Biochemist: The target is a type II toxin-antitoxin system RelE/ParE family toxin from Sphingobacteriaceae.

Target sequence: MKYSMAKTIVWSESAKIDLIAIKAFFDNRNKSSIYSTKLLKTIRNSARLIEKYPDAGIDTNIVGLQGLIAGNYILFFRHKENYILILTVWDSRRNPEQLESILRR

Starting binder sequence: SRREREELRRYIEREKRVLIERLEALSPEMRRRFARRLDRIFEMLDSGAPLGEVLRRFQELLREVLREVRRAAAQ

The predicted pose of the binder on its target:
Amino acid sequence: MKYSMAKTIVWSESAKIDLIAIKAFFDNRNKSSIYSTKLLKTIRNSARLIEKYPDAGIDTNIVGLQGLIAGNYILFFRHKENYILILTVWDSRRNPEQLESILRR
Amino acid sequence: SRREREELRRYIEREKRVLIERLEALSPEMRRRFARRLDRIFEMLDSGAPLGEVLRRFQELLREVLREVRRAAAQ
Repeated sequence: MKYSMAKTIVWSESAKIDLIAIKAFFDNRNKSSIYSTKLLKTIRNSARLIEKYPDAGIDTNIVGLQGLIAGNYILFFRHKENYILILTVWDSRRNPEQLESILRR
Repeated sequence: SRREREELRRYIEREKRVLIERLEALSPEMRRRFARRLDRIFEMLDSGAPLGEVLRRFQELLREVLREVRRAAAQ
């Protein structure tokens, strides 16, 4: 009998780079870090939903890969044995076919 | 718990703002259908449905809206 222990969220290096790029984009566009700081906090808070409700993600056409939509972004993640790995923070307005190509690399 | 329900409600309320903006690109009929699904999600939340299921259904709604907005933008 398996009583699930809470799994922690782990951000891949690629996902961390995504967050840095998002912050840099808005800091440059707005000449201020106010929006990007709030946005990154929102993204991190949304990731806690994956931790609390790991089965609530939407399935993708890639086996074992799920997504959680948060504003204009999708957090793509996989279940690992003892943690949940966030692989990328994707702009939901980009072409979905480009997403499959990126994730297959 | 009550705290977890309020946390999820705040998330859904925040996401609703983005959703409503996107619905403006869709036909009135399609906007109405998505709005009814959103209402049912809030009803599930308020009635004590399992929070993971509420979130999953909300995520499915968001995905379908994104798909329809893309279709509308393509033609």

Structural biologist: All the structures and binding effects here are predicted by computation, not measured in a laboratory.

Biochemist: With the starting binder as the reference, what does L55Y do?

Structural biologist: Predicted affinity falls sharply. The leucine, in binder helix 3, rests against target Y53 and A56. Tyrosine also reaches L49 and L68, but binder R63 loses its hydrogen bond to the target's D59 backbone. The ring may be too bulky to fit without shifting the helix.

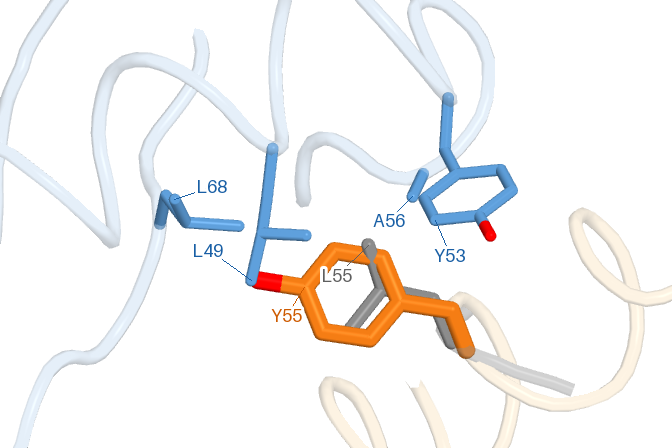
L55Y beside target L49, Y53, A56 and L68, with the old side chain gray, the new one orange and target residues blue. These views use one predicted model apiece and draw its polar contacts as dashes; the description keeps to bonds found in a majority of the models.

Biochemist: What about Q59N, one turn along that helix?

Structural biologist: The modelled interaction gets much weaker. Glutamine lies against target L68 and I69 and hydrogen-bonds to the I69 backbone. Asparagine keeps that bond and adds one to the G67 backbone, but trades side-chain contact with I69 for I58. The shorter side chain probably cannot provide the same fit.

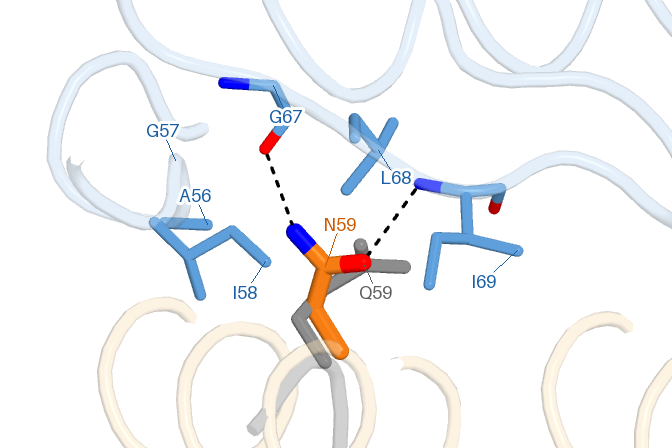
Q59N near target I58, G67, L68 and I69.

Biochemist: And E15D together with Q59L?

Structural biologist: The calculation strongly disfavors the pair. In the reference, E15 in binder helix 1 touches target A70 and hydrogen-bonds to the G71 backbone. The mutant has no reliable docked arrangement, so I cannot describe new contacts or apportion blame from this pair alone.

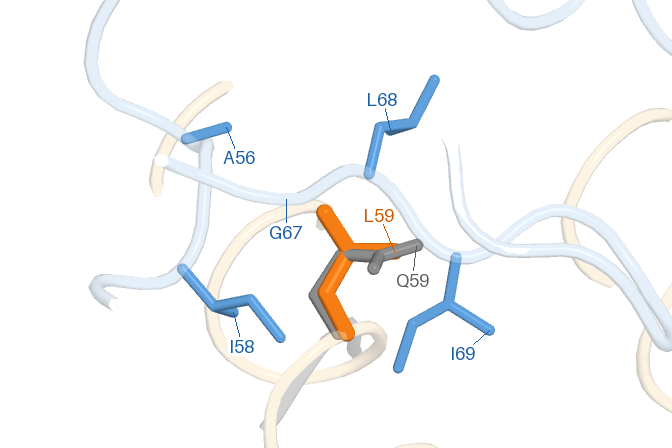
The Q59L site with target I58, L68 and I69.

Biochemist: How does Q59L fare by itself?

Structural biologist: Predicted affinity is again far lower, and the binder's placement is uncertain, so this substitution is sufficient for the loss. Leucine might suit the hydrophobic target residues L68 and I69, but its side chain cannot hydrogen-bond to their backbone.

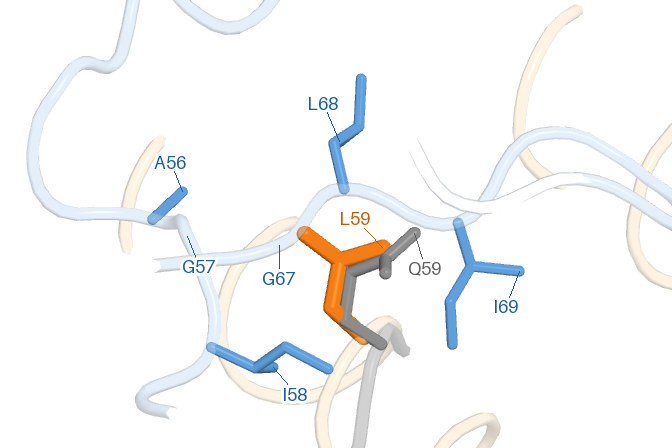
The Q59L site with target G67, L68 and I69.

Biochemist: What happens with L51F and R63Y?

Structural biologist: Predicted affinity is about the same, and the reference stays. Phenylalanine meets target Y53 as leucine does. Tyrosine keeps the arginine's contact with target I58 and exchanges the D59 backbone bond for contact with L103, while binder L55 gains target L49. Gains and losses may cancel.

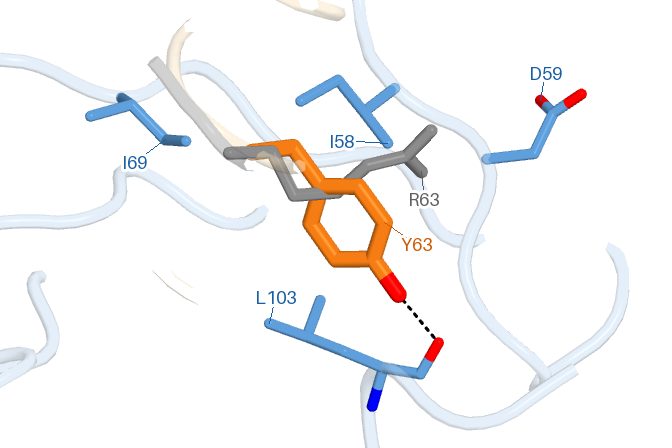
R63Y among target I58, D59, I69 and L103.

Biochemist: And E15D with L62K?

Structural biologist: The modelled interaction is essentially unchanged, so neither is kept. Aspartate preserves the glutamate's contacts with target A70 and G71. Lysine in helix 3 lies against target I69, as leucine does, and adds a backbone hydrogen bond there; binder L55 again reaches target L49. Lysine's long hydrocarbon stem can plausibly stand in for leucine.

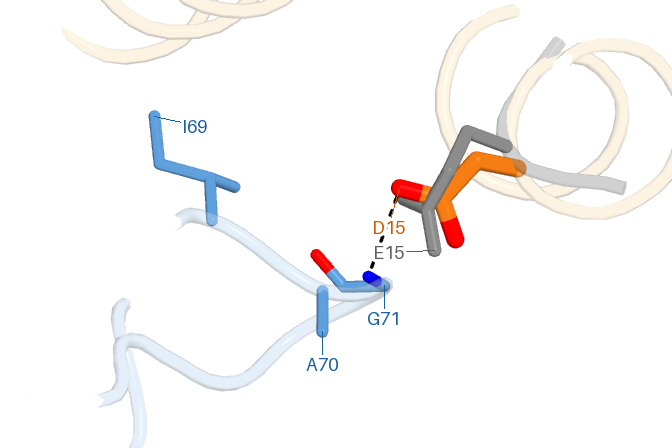
E15D beside target I69, A70 and G71.

Biochemist: What comes of L51E with L62Q?

Structural biologist: This mutant is predicted to bind far more weakly. Glutamate still touches target Y53 and now hydrogen-bonds to it, glutamine stays against I69, and binder E60 gains target I58. However, binder R22 and R70 both lose their hydrogen bonds to target S92. Putting polar groups on hydrophobic surfaces may be costly, though neither substitution is isolated.

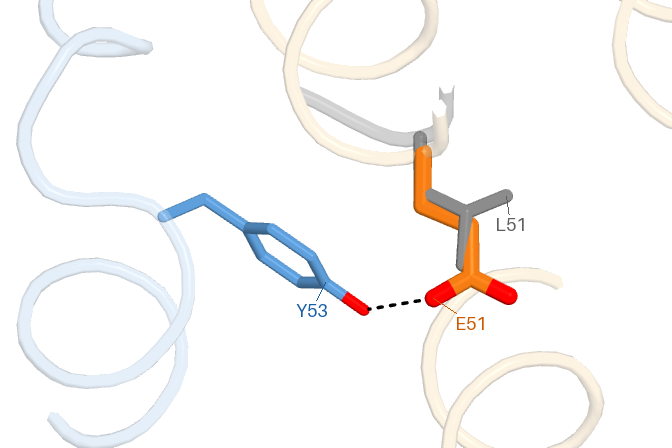
L51E next to target Y53.

Biochemist: What does R70K do, near the end of helix 3?

Structural biologist: It leaves predicted affinity about level and is not adopted. Arginine hydrogen-bonds to the backbone of target S92, and lysine reaches the backbones of both S92 and R94. These bonds may be worth little because water competes for them.

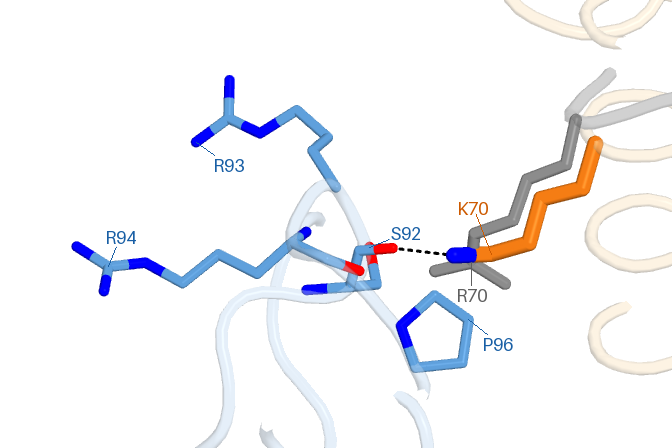
R70K near target S92, R93, R94 and P96.

Biochemist: How about L55F?

Structural biologist: Predicted affinity is much lower. Like tyrosine, phenylalanine adds target L49 and L68 to the leucine's Y53 and A56, and binder R63 loses its bond to the target's D59 backbone. That points to the ring's bulk, more than tyrosine's hydroxyl, as the trouble.

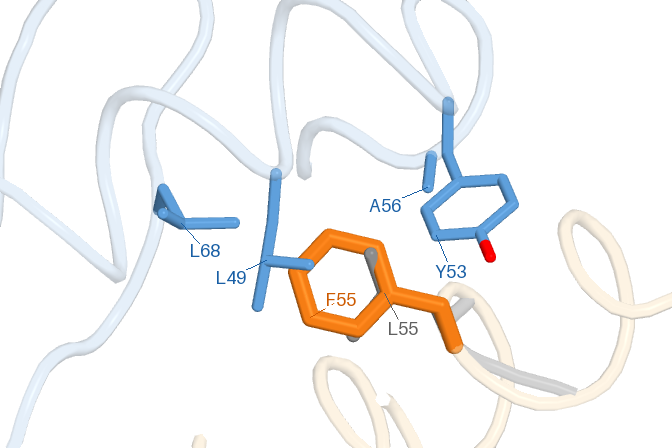
L55F among target L49, Y53, A56 and L68.

Biochemist: And Q59V?

Structural biologist: It is heavily disfavored by the calculation, which finds no dependable way to dock it. Valine has neither glutamine's reach nor its amide, so it presumably cannot replace the bond to the target's I69 backbone.

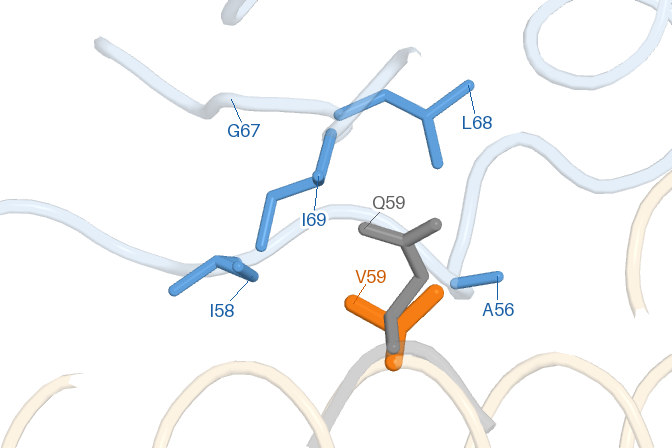
The Q59V site with target I58, L68 and I69.

Biochemist: What is the effect of L66H?

Structural biologist: The modelled interaction gets weaker. Leucine in helix 3 covers target I69, whereas histidine leaves it and only grazes S92. Binder R70 also loses its bond to the S92 backbone. A polar ring seems a poor replacement for that hydrophobic contact.

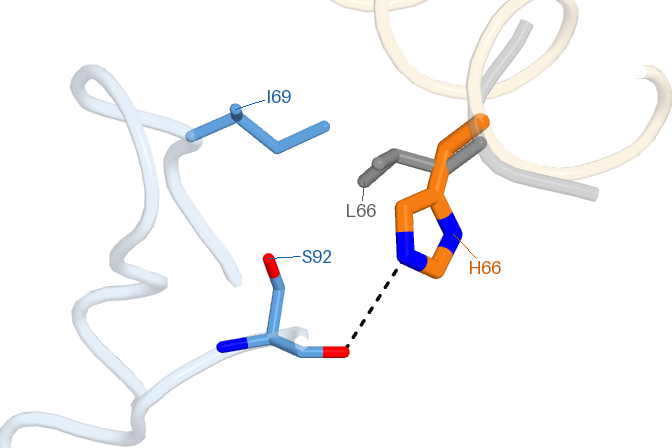
L66H near target I69 and S92.

Biochemist: What about G52I?

Structural biologist: Predicted affinity falls. This glycine in helix 3 makes only glancing contact with target Y53 and A56, while isoleucine presses against both and against D55. The helix may pass too close to this target loop to accommodate a branched side chain.

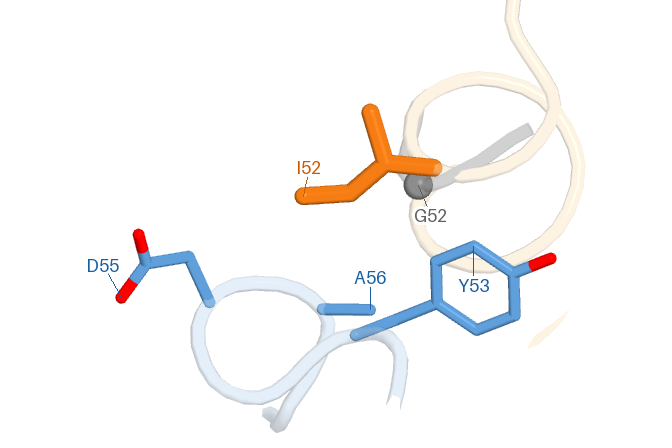
G52I facing target Y53, D55 and A56.

Biochemist: And L8V, in helix 1?

Structural biologist: The mutant is predicted to bind more weakly. Leucine just brushes target L49, and valine contacts Y53 instead. That does not explain the loss, although valine's poorer helix-forming tendency could contribute.

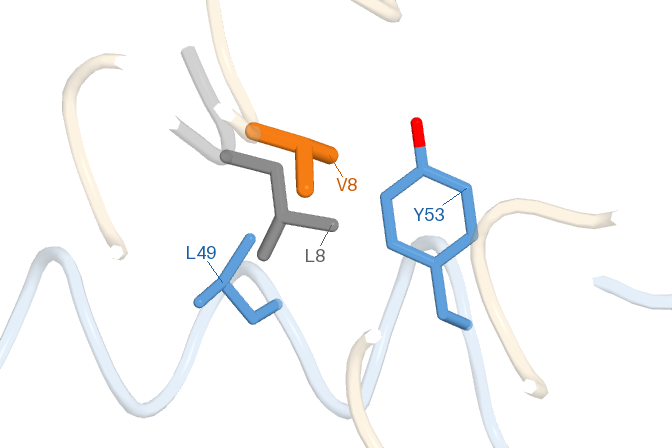
L8V near target L49 and Y53.

Biochemist: What does R70M do?

Structural biologist: Predicted affinity rises, and this mutant becomes the reference. The bond to the target's S92 backbone goes, and methionine settles against P96, L99 and E100 on a target helix. Binder R63 gains contact with target R105 and bonds to the L103 and R105 backbones, while binder R22 loses its bond to target N72. A flexible nonpolar side chain appears to use this largely hydrophobic patch better than arginine or lysine.

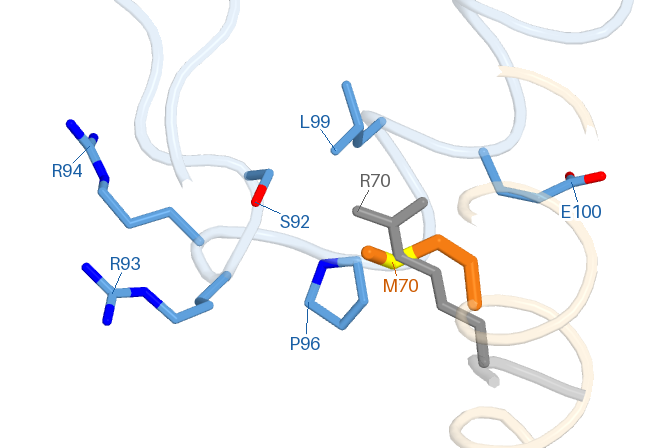
R70M with target S92, P96, L99 and E100.

Biochemist: On that background, what about Y11F?

Structural biologist: It is predicted to bind more tightly and is carried forward with R70M. The ring, in helix 1, stays against target L49 but loses the hydrogen bond to the I69 backbone. Binder R63 also lets go of the target's R105 backbone. Perhaps the hydroxyl's bond does not repay the cost of removing it from water; the contacts alone do not explain the gain.

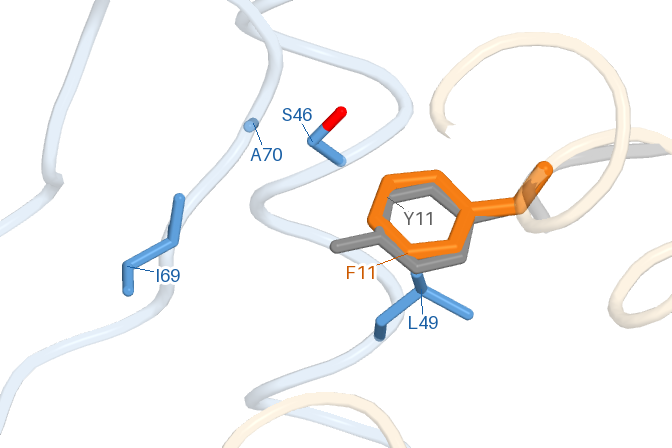
Y11F beside target S46, L49, I69 and A70.

Biochemist: How does L62V compare?

Structural biologist: Predicted affinity hardly moves, and the reference keeps leucine. Both side chains touch target I69, so a smaller hydrophobic group seems sufficient here.

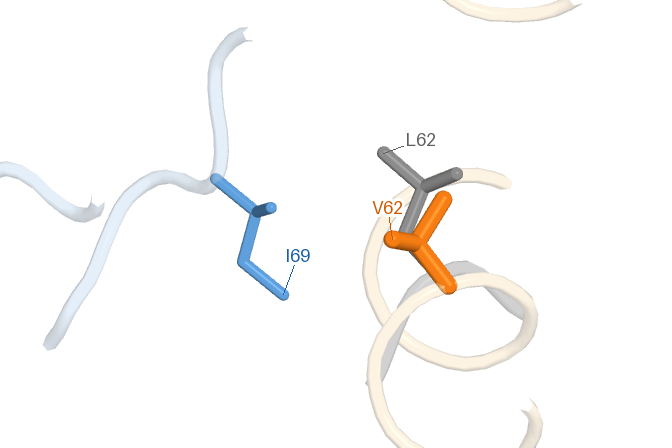
L62V against target I69.

Biochemist: And L55W?

Structural biologist: The modelled interaction becomes far weaker. Tryptophan extends beyond target Y53 and A56 to L49 and L68, and other contacts rearrange. Binder F11 gains target N45 and S46, binder R22 swaps its bond to the target's G71 backbone for one to N72, binder R14 leaves target T42, and binder R63 loses its bond to the target's L103 backbone. As with the other rings, crowding is the likely cause.

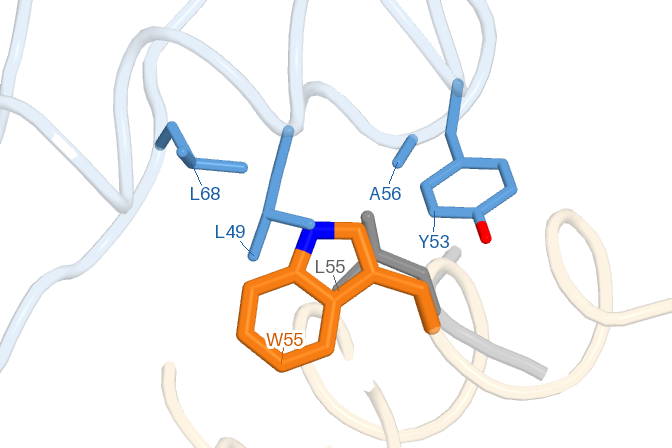
L55W among target L49, Y53, A56 and L68.

Biochemist: What happens with Q59E?

Structural biologist: Predicted affinity is lower. Glutamate retains the contacts with target L68 and I69, including the backbone hydrogen bond, although binder R14 loses target T42. Its shape matches glutamine's, so the penalty probably comes from placing a charge in hydrophobic surroundings.

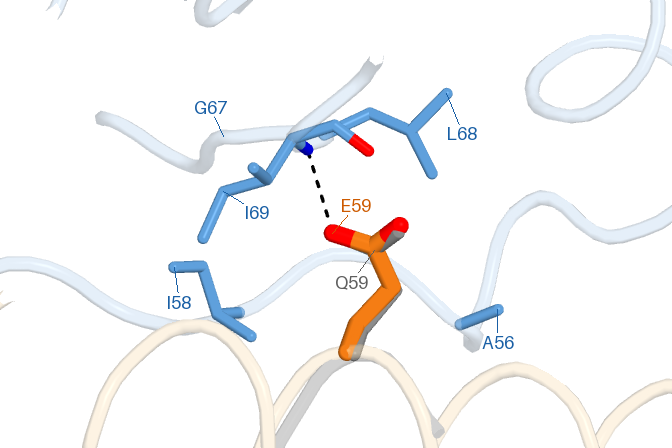
Q59E beside target I58, L68 and I69.

Biochemist: What about E64D with R67I, both in helix 3?

Structural biologist: The pair is favored by the calculation and becomes the reference. Neither acid at position 64 makes a lasting target contact. Binder R67 forms a salt bridge with target E100 and touches L103 and R104, which puts it near R104's positive charge. Isoleucine keeps only L103, and binder R63 loses its bond to that residue's backbone. Relieving repulsion while keeping a hydrophobic contact could explain the gain, but the two substitutions are not separated.

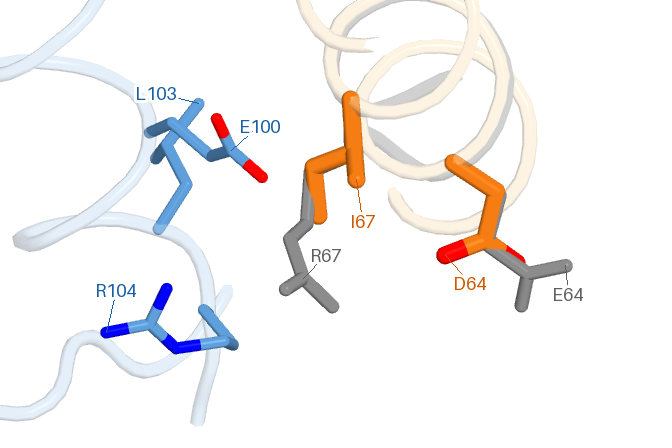
R67I and E64D, with target E100, L103 and R104.

Biochemist: Which design is best overall?

Structural biologist: The one carrying Y11F, E64D, R67I and R70M. Its predicted affinity is far higher than the starting binder's, and its interface is modelled with confidence.

Final binder sequence: SRREREELRRFIEREKRVLIERLEALSPEMRRRFARRLDRIFEMLDSGAPLGEVLRRFQELLRDVLIEVMRAAAQ

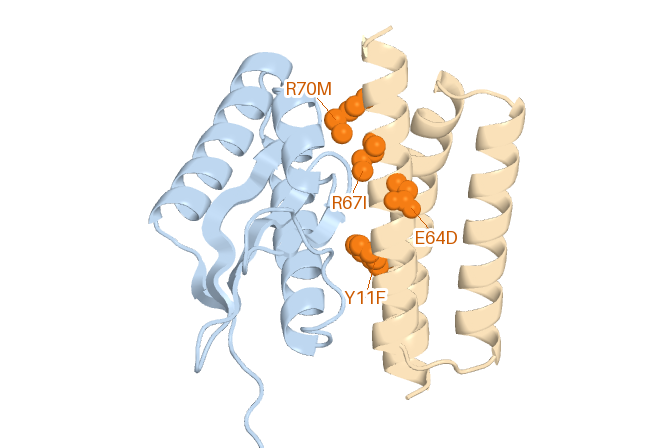
The final complex, with the target pale blue, the binder pale orange and side chains that differ from the start as orange spheres.

Biochemist: So what does this target want from a binder?

Structural biologist: The predictions favor a closely fitted helix 3. Binder position 59 is especially demanding: glutamine offers the length and neutral amide to lie along target L68 and I69 and bond to the backbone. Leucine suits binder position 55, against target Y53 and A56, and position 66, against I69. Binder position 62 also covers I69 but accepts valine, and lysine alongside E15D. Toward the helix's end, the calculation favors methionine at 70 against target P96, L99 and E100, and, together with D64, isoleucine at 67 against L103.

On helix 1, it favors phenylalanine at 11 against target L49. Polar contacts surround this core in the final model: binder E7 with target K52, binder E15 and R22 with the target's G71 backbone, binder R56 with target D59, and binder R71 with target E100. Their individual value is untested.

The predictions argue against aromatic rings at binder position 55, shorter, nonpolar or acidic replacements at 59, isoleucine at 52, valine at 8, histidine at 66, and the polar pair L51E and L62Q. Extra contacts or hydrogen bonds alone do not raise predicted affinity here; the side chain's size and polarity have to suit the surface it meets.